The target was a damage-inducible protein from the PVC group, possibly a single domain of it.

Target sequence: MVVETSRFGKDLERQLRRGRDPRRFAAVMRLLVARQTLPAALRDHALTGPWSGCRDCHVEPDWILIYEVTPTELILHRTGTHSDLF

Starting nanobody (VHH), numbered sequentially along the chain: QVQLVESGGGLVQTGGSLRLSCAASGRTSSIKIVGWFRQAPGKEREFVSSISWSGGITFYANSVKGRFTISRDNAKNTVYLQMNSLKAEDTAVYYCAASGSSVFYPGEPEDYEYWGQGTQVTVSS

Computed backbone of the complex, before any changes:
């Protein structure tokens, strides 16, 4: 099951209004929903500190998705540039 | 659920224009995206254009970019596809589709839960 936080929804809309290609985001989402290993180019890795338990991957070099995987859910927390999120 | 009804199809000469409408009813608050697809005889259904319901963010197939314009009237729960400079290859049944999720936007046909009946567009010389 995919869970989108309210903040994630606003984040995604902002990236699309900036002219980001939604198909790149969709391609990452198809892999995550299928629970497949992400390609190395997406630089998927675990986060620490305030985001402990979450993962970071790069839809594009400066387009980050912060997400969390539980046994039953894929939780989309935030998305945006490094500057937007950190 | 959501019902979608297309209208505005017809016969038009090459270079002409048509405006398609897609009226949404039912639980329209659940809609996140609306897309137009088309299917010519013997071909697979192909993406034409899409619009996000709340933000008005549009996307177009390369084959129609610059000629077609998608728009939305929030007050009428209606999405329009203005088709200009029509060509013979635009001949197809045009379908309106809607989805309650935007994470696969603009999406493939299987990403859309709700479909209209289709409206025929025929472009003749």
């Amino acid at each position: 099951m995919v869970v989108e936080t309210s903040r994630f929804g606003k984040d995604l809309e902002r990236q699309l209004r900036r002219g980001r290609d939604p198909r790149r985001f969709a391609a990452v989402m198809r892999l995550l929903v299928a629970r497949q290993t992400l390609p190395a180019a997406l630089r998927d890795h675990a986060l620490t500190g305030p985001w402990s338990g979450c993962r970071d991957c790069h839809v594009e070099p400066d387009w980050i998705l912060i997400y969390e995987v539980t046994p039953t859910e894929l939780i989309l927390h935030r998305t945006g540039t490094h500057s937007d999120l950190f | 659920q959501v019902q979608l009804v297309e209208s505005g199809g017809g016969l038009v000469q090459t270079g002409g224009s048509l405006r398609l409408s897609c009226a949404a009813s039912g639980r329209t608050s659940s809609i996140k995206i609306v897309g137009w697809f088309r299917q010519a005889p013997g071909k697979e259904r192909e993406f034409v254009s899409s619009i996000s319901w709340s933000g008005g963010i549009t996307f177009y197939a390369n084959s129609v970019k610059g000629r077609f314009t998608i728009s939305r009237d929030n007050a009428k729960n209606t999405v329009y596809l203005q088709m200009n400079s029509l060509k013979a290859e635009d001949t197809a049944v045009y379908y309106c589709a809607a989805s309650g999720s935007s994470v696969f936007y603009p999406g493939e046909p299987e990403d859309y839960e709700y479909w209209g009946q289709g409206t025929q567009v025929t472009v003749s010389s």

All structures and binding changes described here were predicted by computation, and none was observed experimentally.

Y105H, in CDR3 of the binder, had a negative predicted effect. The tyrosine had rested against target P22, whereas the histidine design could not be placed reliably. A smaller, more polar ring may have covered the proline less well. The starting sequence remained the current lead.

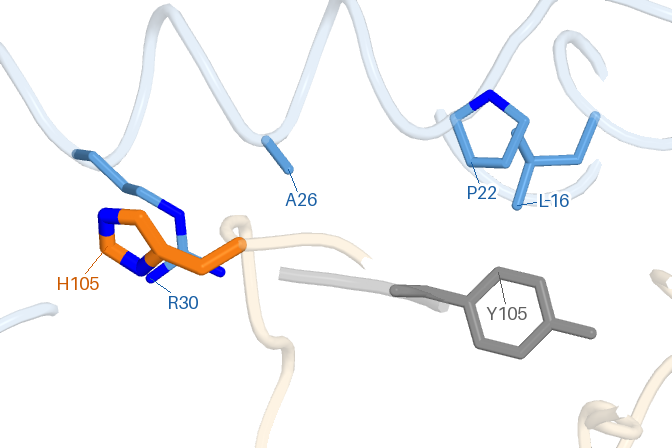
Y105H is overlaid on the earlier pose near target P22 and A26, with the old side chain gray, the new one orange and target residues blue. These views use one predicted model apiece and draw its polar contacts as dashes; only those that persist from model to model count as bonds in the text.

E108D, also in CDR3, was predicted to be harmful and was dropped. The glutamate had only grazed target R30, and the shorter aspartate left the binding pose uncertain. So marginal a contact did not readily explain the loss.

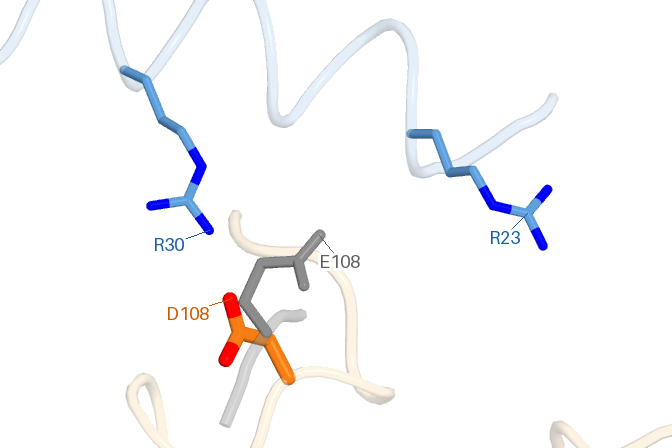
E108D is shown with target R23 and R30.

With S52F/I57L in CDR2, the modelled interface improved. Binder S52 had made no consistent contact, but F52 lay against target E13 and L16. L57 kept the isoleucine's contacts with target L16 and R17 and added E13. The new ring plausibly buried nonpolar surface on this helix, although the two replacements were not separated. This design became the current lead.

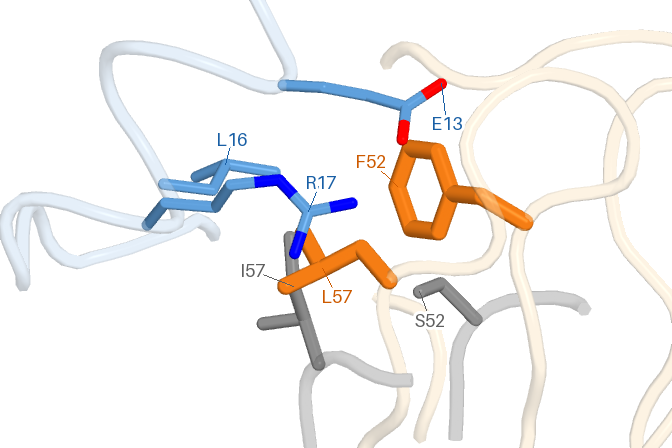
S52F/I57L is shown with target E13, L16 and R17.

F52L/G56D produced a large predicted loss and was discarded. It removed the ring beside target E13 and L16 and put an acid where the binder's glycine had skimmed E13 and R17. No dependable pose emerged. Reduced coverage, repulsion from E13 or lost loop flexibility could each have contributed.

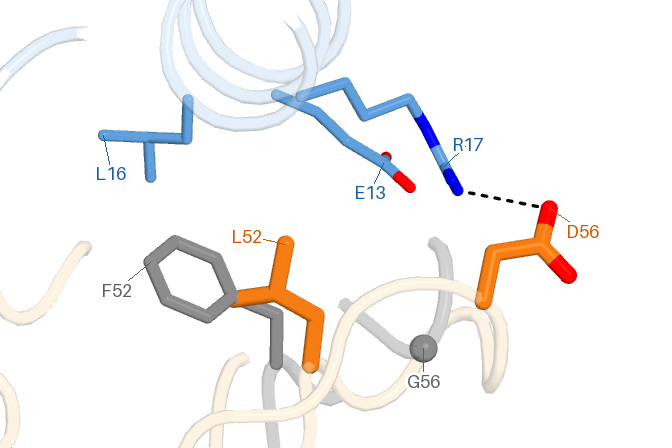
F52L/G56D is shown with target E13, L16 and R17.

The modelled interaction became much weaker with V103P/D111Y in CDR3. In the current lead, which was retained, V103 nestled among target E4, F8, F25 and M29, and D111 formed a salt bridge with target R30. The variant had no reliable placement. Proline restricts the backbone and tyrosine lacks the acid's charge, so either could have been responsible.

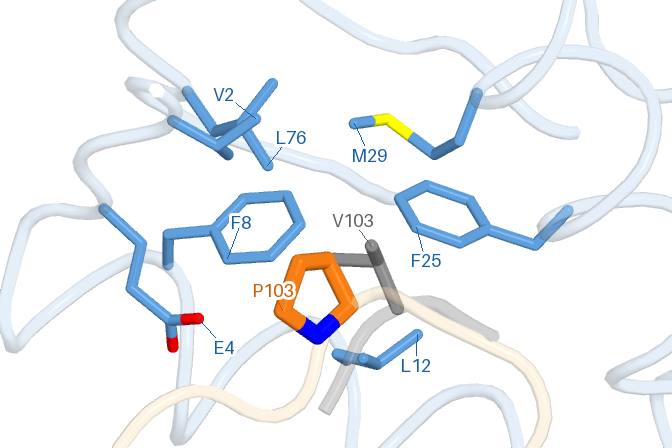
V103P is shown among target residues including E4, F8, F25 and M29.

For L57I/F104P, the predicted effect was strongly negative, and neither replacement was kept. Binder L57 had lain along target E13, L16 and R17, while F104 in CDR3 had covered target A26, M29 and R30. The new pose was unresolved. Trading a broad ring for proline was chemically the more drastic change, but this design could not assign blame.

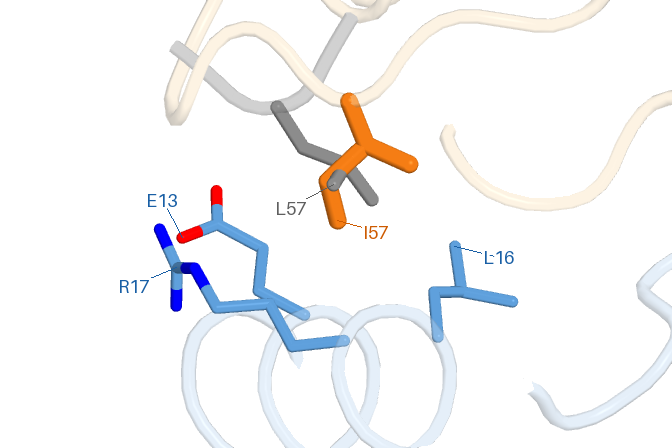
L57I is shown with target E13, L16 and R17.

F59W in CDR2 made the modelled interface deteriorate, leaving the current lead in place. The phenylalanine had contacted target P22, and the larger tryptophan reached both P22 and L16. The added contact offered no explanation for the loss.

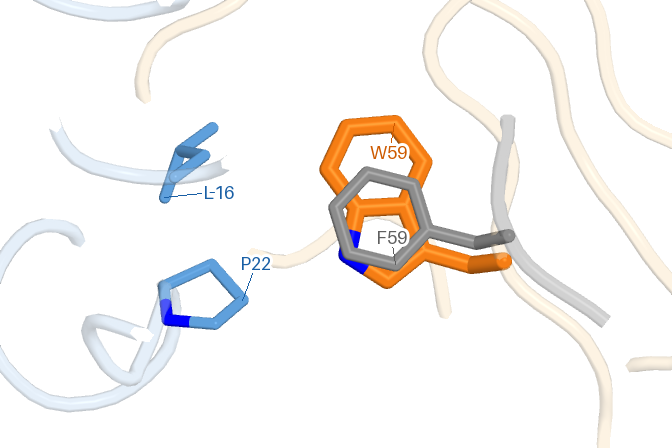
F59W is shown with target L16 and P22.

G56S/Y105H was predicted to be very harmful and was set aside. Binder G56 had lightly brushed target E13 and R17, and Y105 had leaned on target P22 and R23, hydrogen-bonding to the latter. The variant could not be positioned with confidence. This echoed the earlier histidine result, though the serine's share was unknown.

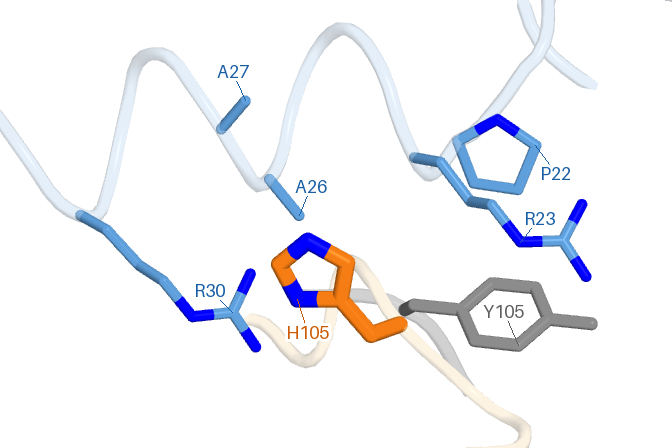
Y105H is overlaid on the earlier pose near target P22, R23 and A26.

A large predicted loss followed F104V/Y105W, so the current lead stood. One replacement shrank the side chain over target A26, M29 and R30, while the other enlarged the one beside target P22 and R23. No trustworthy pose resulted. The extra bulk at one position apparently could not make up for its removal next door, or was itself a poor fit.

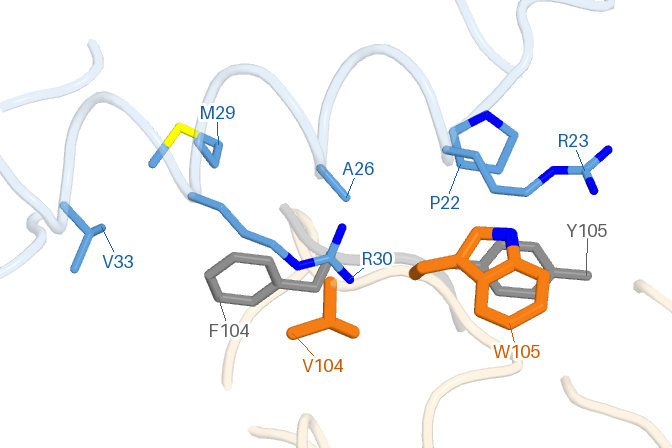
F104V/Y105W is shown with target residues including P22, R23, A26, M29 and R30.

Y105T weakened the modelled interaction and was not adopted. Threonine still touched target R23, but lacked the tyrosine's hydrogen bond to it and its contact with target P22. Binder F59 also lost contact with P22, suggesting that the ring at 105 had helped organize this patch.

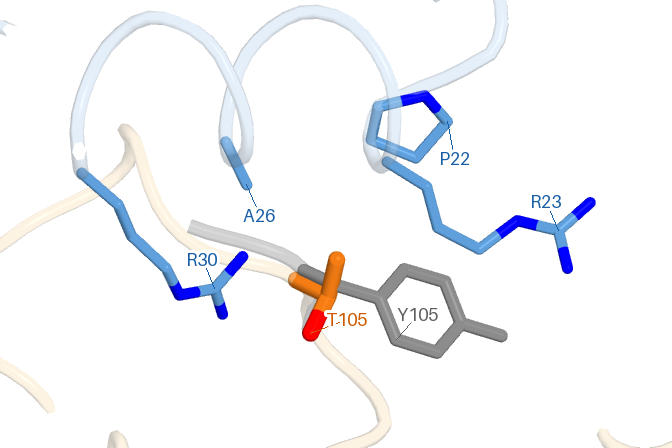
Y105T is shown with target P22, R23, A26 and R30.

With G55V/Y105E, the modelled interface deteriorated sharply, and the pair was dropped. The backbone of binder G55 had hydrogen-bonded to target E13 and R17, and Y105 had engaged target P22 and R23. The resulting pose was uncertain. Valine may have strained the CDR2 turn, and glutamate, despite the nearby arginine, offered no ring to cover the proline.

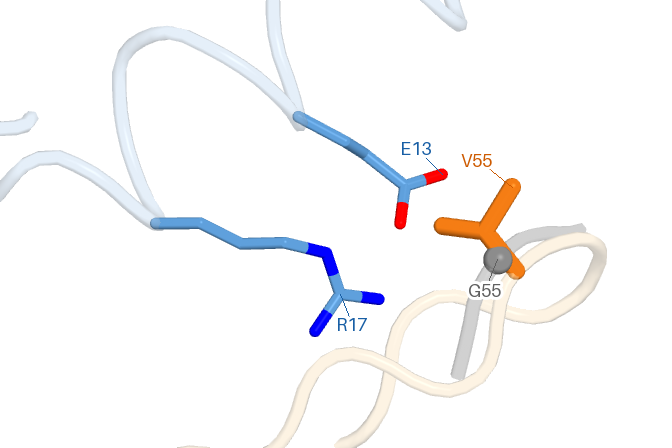
G55V is overlaid on the earlier pose beside target E13 and R17.

F59W/Y105F gave a predicted gain. W59 stayed against target P22, while F105 contacted target L16 in place of the tyrosine's P22 and R23. Binder F52 also reached target L12. The hydrogen bond to R23 was therefore dispensable here, and a wholly nonpolar ring may have suited the leucine. Because F59W alone had been unfavorable, the benefit probably came from Y105F or from the pairing. Both were carried into the current lead.

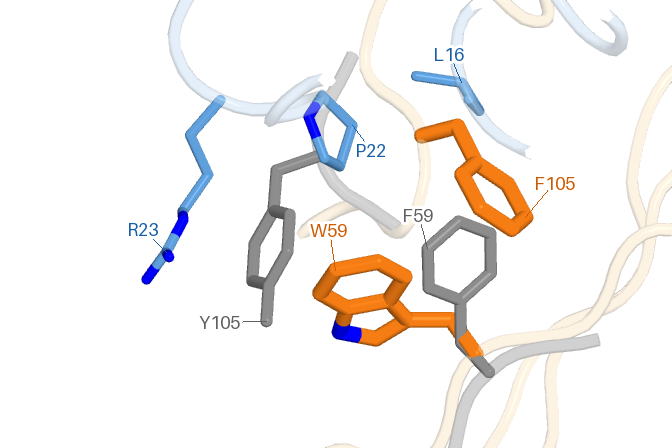
F59W/Y105F is shown with target L16, P22 and R23.

The predicted effect of F52N was strongly negative, and phenylalanine was retained. Asparagine hydrogen-bonded to target E13 but gave up the ring's packing against L12, E13 and L16. Binder W59 gained contact with target R23, yet the backbone hydrogen bonds from binder G55 to target E13 and from binder S102 to target E4 disappeared, as did the contact of binder F104 with target A26. A polar bond seemed a poor exchange for nonpolar coverage.

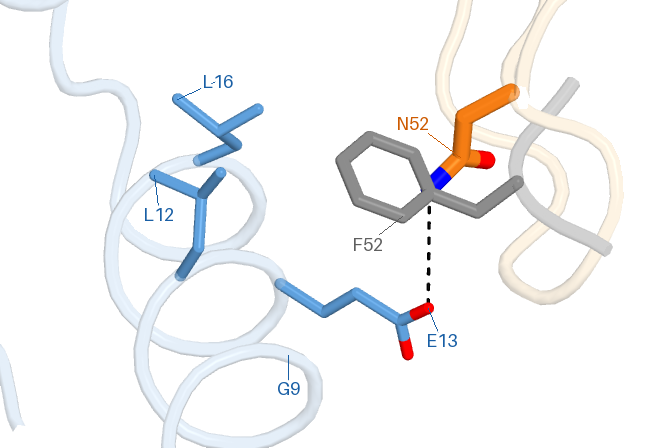
F52N is shown with target G9, L12, E13 and L16.

F52L on its own brought a predicted loss and was not kept. Where phenylalanine had spanned target L12, E13 and L16, leucine only grazed E13, and binder F104 again lost target A26. Hydrophobicity alone appeared insufficient without the ring's reach.

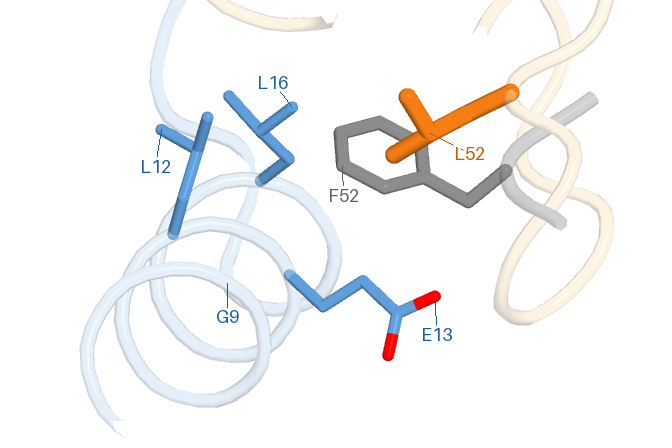
F52L is shown with target G9, L12, E13 and L16.

P106Q in CDR3 made the modelled interaction far weaker, and the current lead was unchanged. The binder's proline had sat against target P22, and the glutamine design had no reliable pose. Proline may have supplied both a compact nonpolar surface and a constraint on the loop.

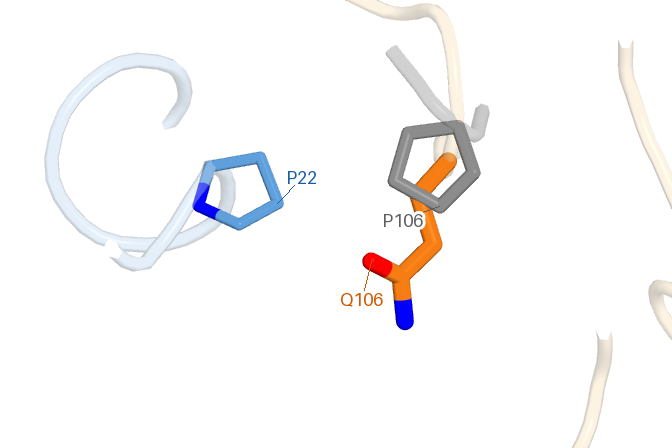
P106Q is shown with target P22.

L57I, a return to the starting residue, was predicted to be helpful and entered the current lead. Isoleucine met the same target residues as leucine: E13, L16 and R17. Binder W59 gained target R23, while F52 lost target L12 and G55 lost its backbone hydrogen bonds to target E13 and R17. These shifts did not clearly explain the gain. The result did point toward S52F in the earlier S52F/I57L gain and F104P in the L57I/F104P loss, although the backgrounds differed.

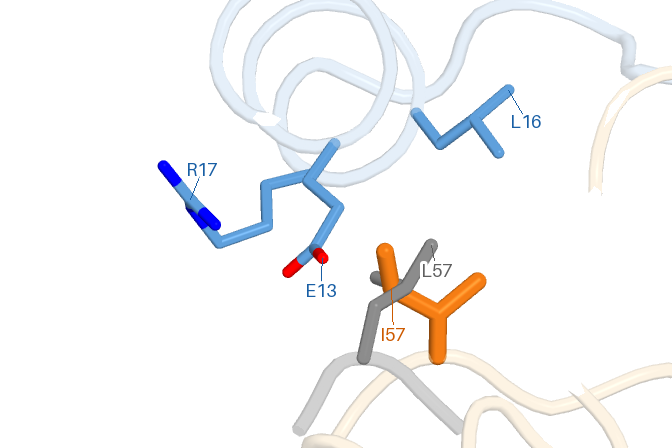
L57I is shown with target E13, L16 and R17.

F52L/F104L caused a large predicted loss and was discarded. L52 only skimmed target L16, where the ring had covered E13 and L16, and L104 contacted target A26 and R30 instead of M29 and R30. Binder W59 picked up target D21, binder F105 reached target L16, and the hydrogen bond to target E4 passed from binder S101 to S102. These adjustments apparently did not compensate for the missing rings. F52L had already been unfavorable alone, so the cost of F104L was unclear.

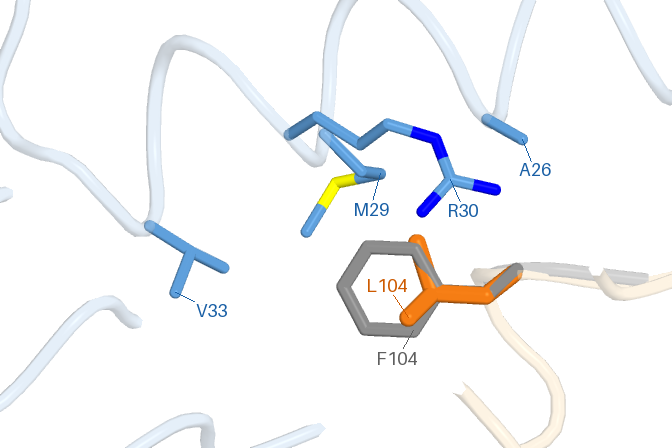
F104L is shown with target A26, M29, R30 and V33.

The modelled interface deteriorated greatly with W59L/E108F, and neither was carried forward. Binder W59 had covered target P22 and R23, whereas E108 had lain at the fringe of target R30. The variant could not be placed dependably. Losing the broad ring or exchanging an acid for a hydrophobe near arginine might each have mattered.

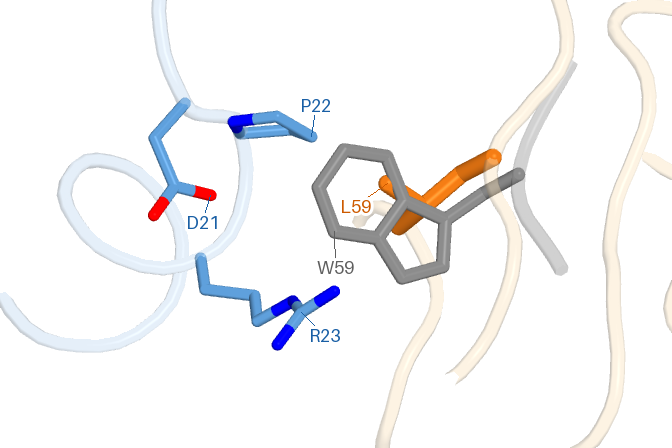
W59L is shown with target D21, P22 and R23.

F104Y/F105W was predicted to be very harmful and was not adopted. Y104 preserved the contacts with target M29 and R30, W105 added target L16 to P22, and binder K32 gained a salt bridge with target E4. The contacts did not account for the loss, though the added hydroxyl or larger ring may have fitted poorly.

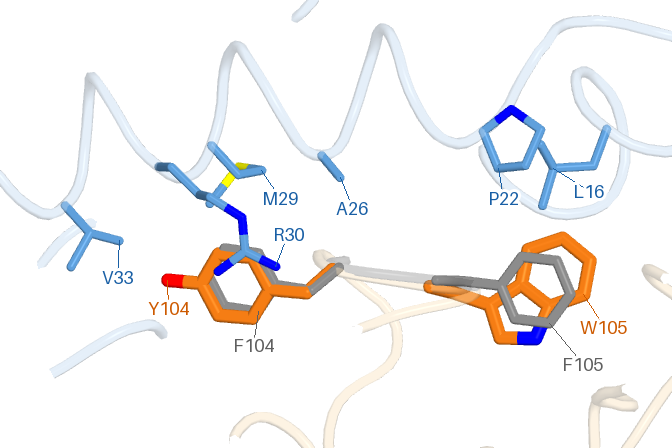
F104Y/F105W is shown with target residues including L16, P22, M29 and R30.

The best design overall carried S52F/F59W/Y105F, with position 57 back at isoleucine. It had a confidently modelled interface and a large predicted gain over the starting nanobody.

Final sequence: QVQLVESGGGLVQTGGSLRLSCAASGRTSSIKIVGWFRQAPGKEREFVSSIFWSGGITWYANSVKGRFTISRDNAKNTVYLQMNSLKAEDTAVYYCAASGSSVFFPGEPEDYEYWGQGTQVTVSS

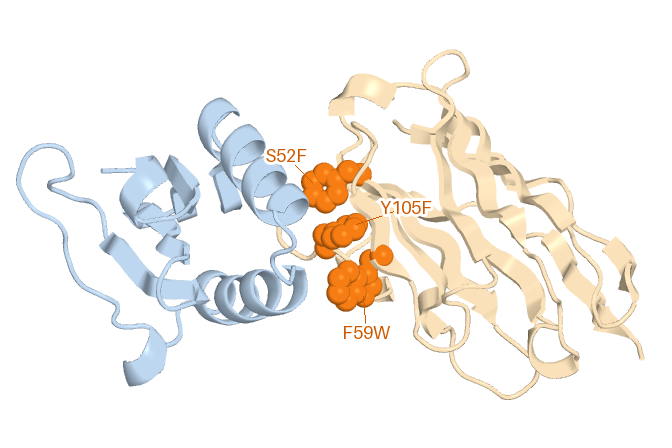
The whole final complex is shown with the target pale blue, the binder pale orange and side chains differing from the start as orange spheres.

For this target, the predictions favored nonpolar, often aromatic coverage of its helices, bordered by polar contacts. In CDR2, position 52 was best as phenylalanine against target E13 and L16, with isoleucine at 57 along E13, L16 and R17. An aromatic residue at 59 covered target P22 and R23, but tryptophan was favored only alongside binder F105.

In CDR3, the preferred arrangement placed V103 among target E4, F8, F25 and M29, F104 over M29 and R30, F105 against P22, and P106 against P22 and R23. Binder S54 and S101 hydrogen-bonded to target E13 and E4, respectively, and binder D111 paired with target R30. The serines were never varied, and positions 103, 104 and 111 changed only within pairs, so their individual requirements remained less certain.

The predictions disfavored leucine or asparagine at binder position 52, histidine or threonine at 105, glutamine at 106 and aspartate at 108. Paired replacements that removed G55 or G56, put proline at 103 or 104, or otherwise altered F104 also fared badly. Extra contacts, even a new hydrogen bond or salt bridge, did not by themselves signal stronger predicted binding.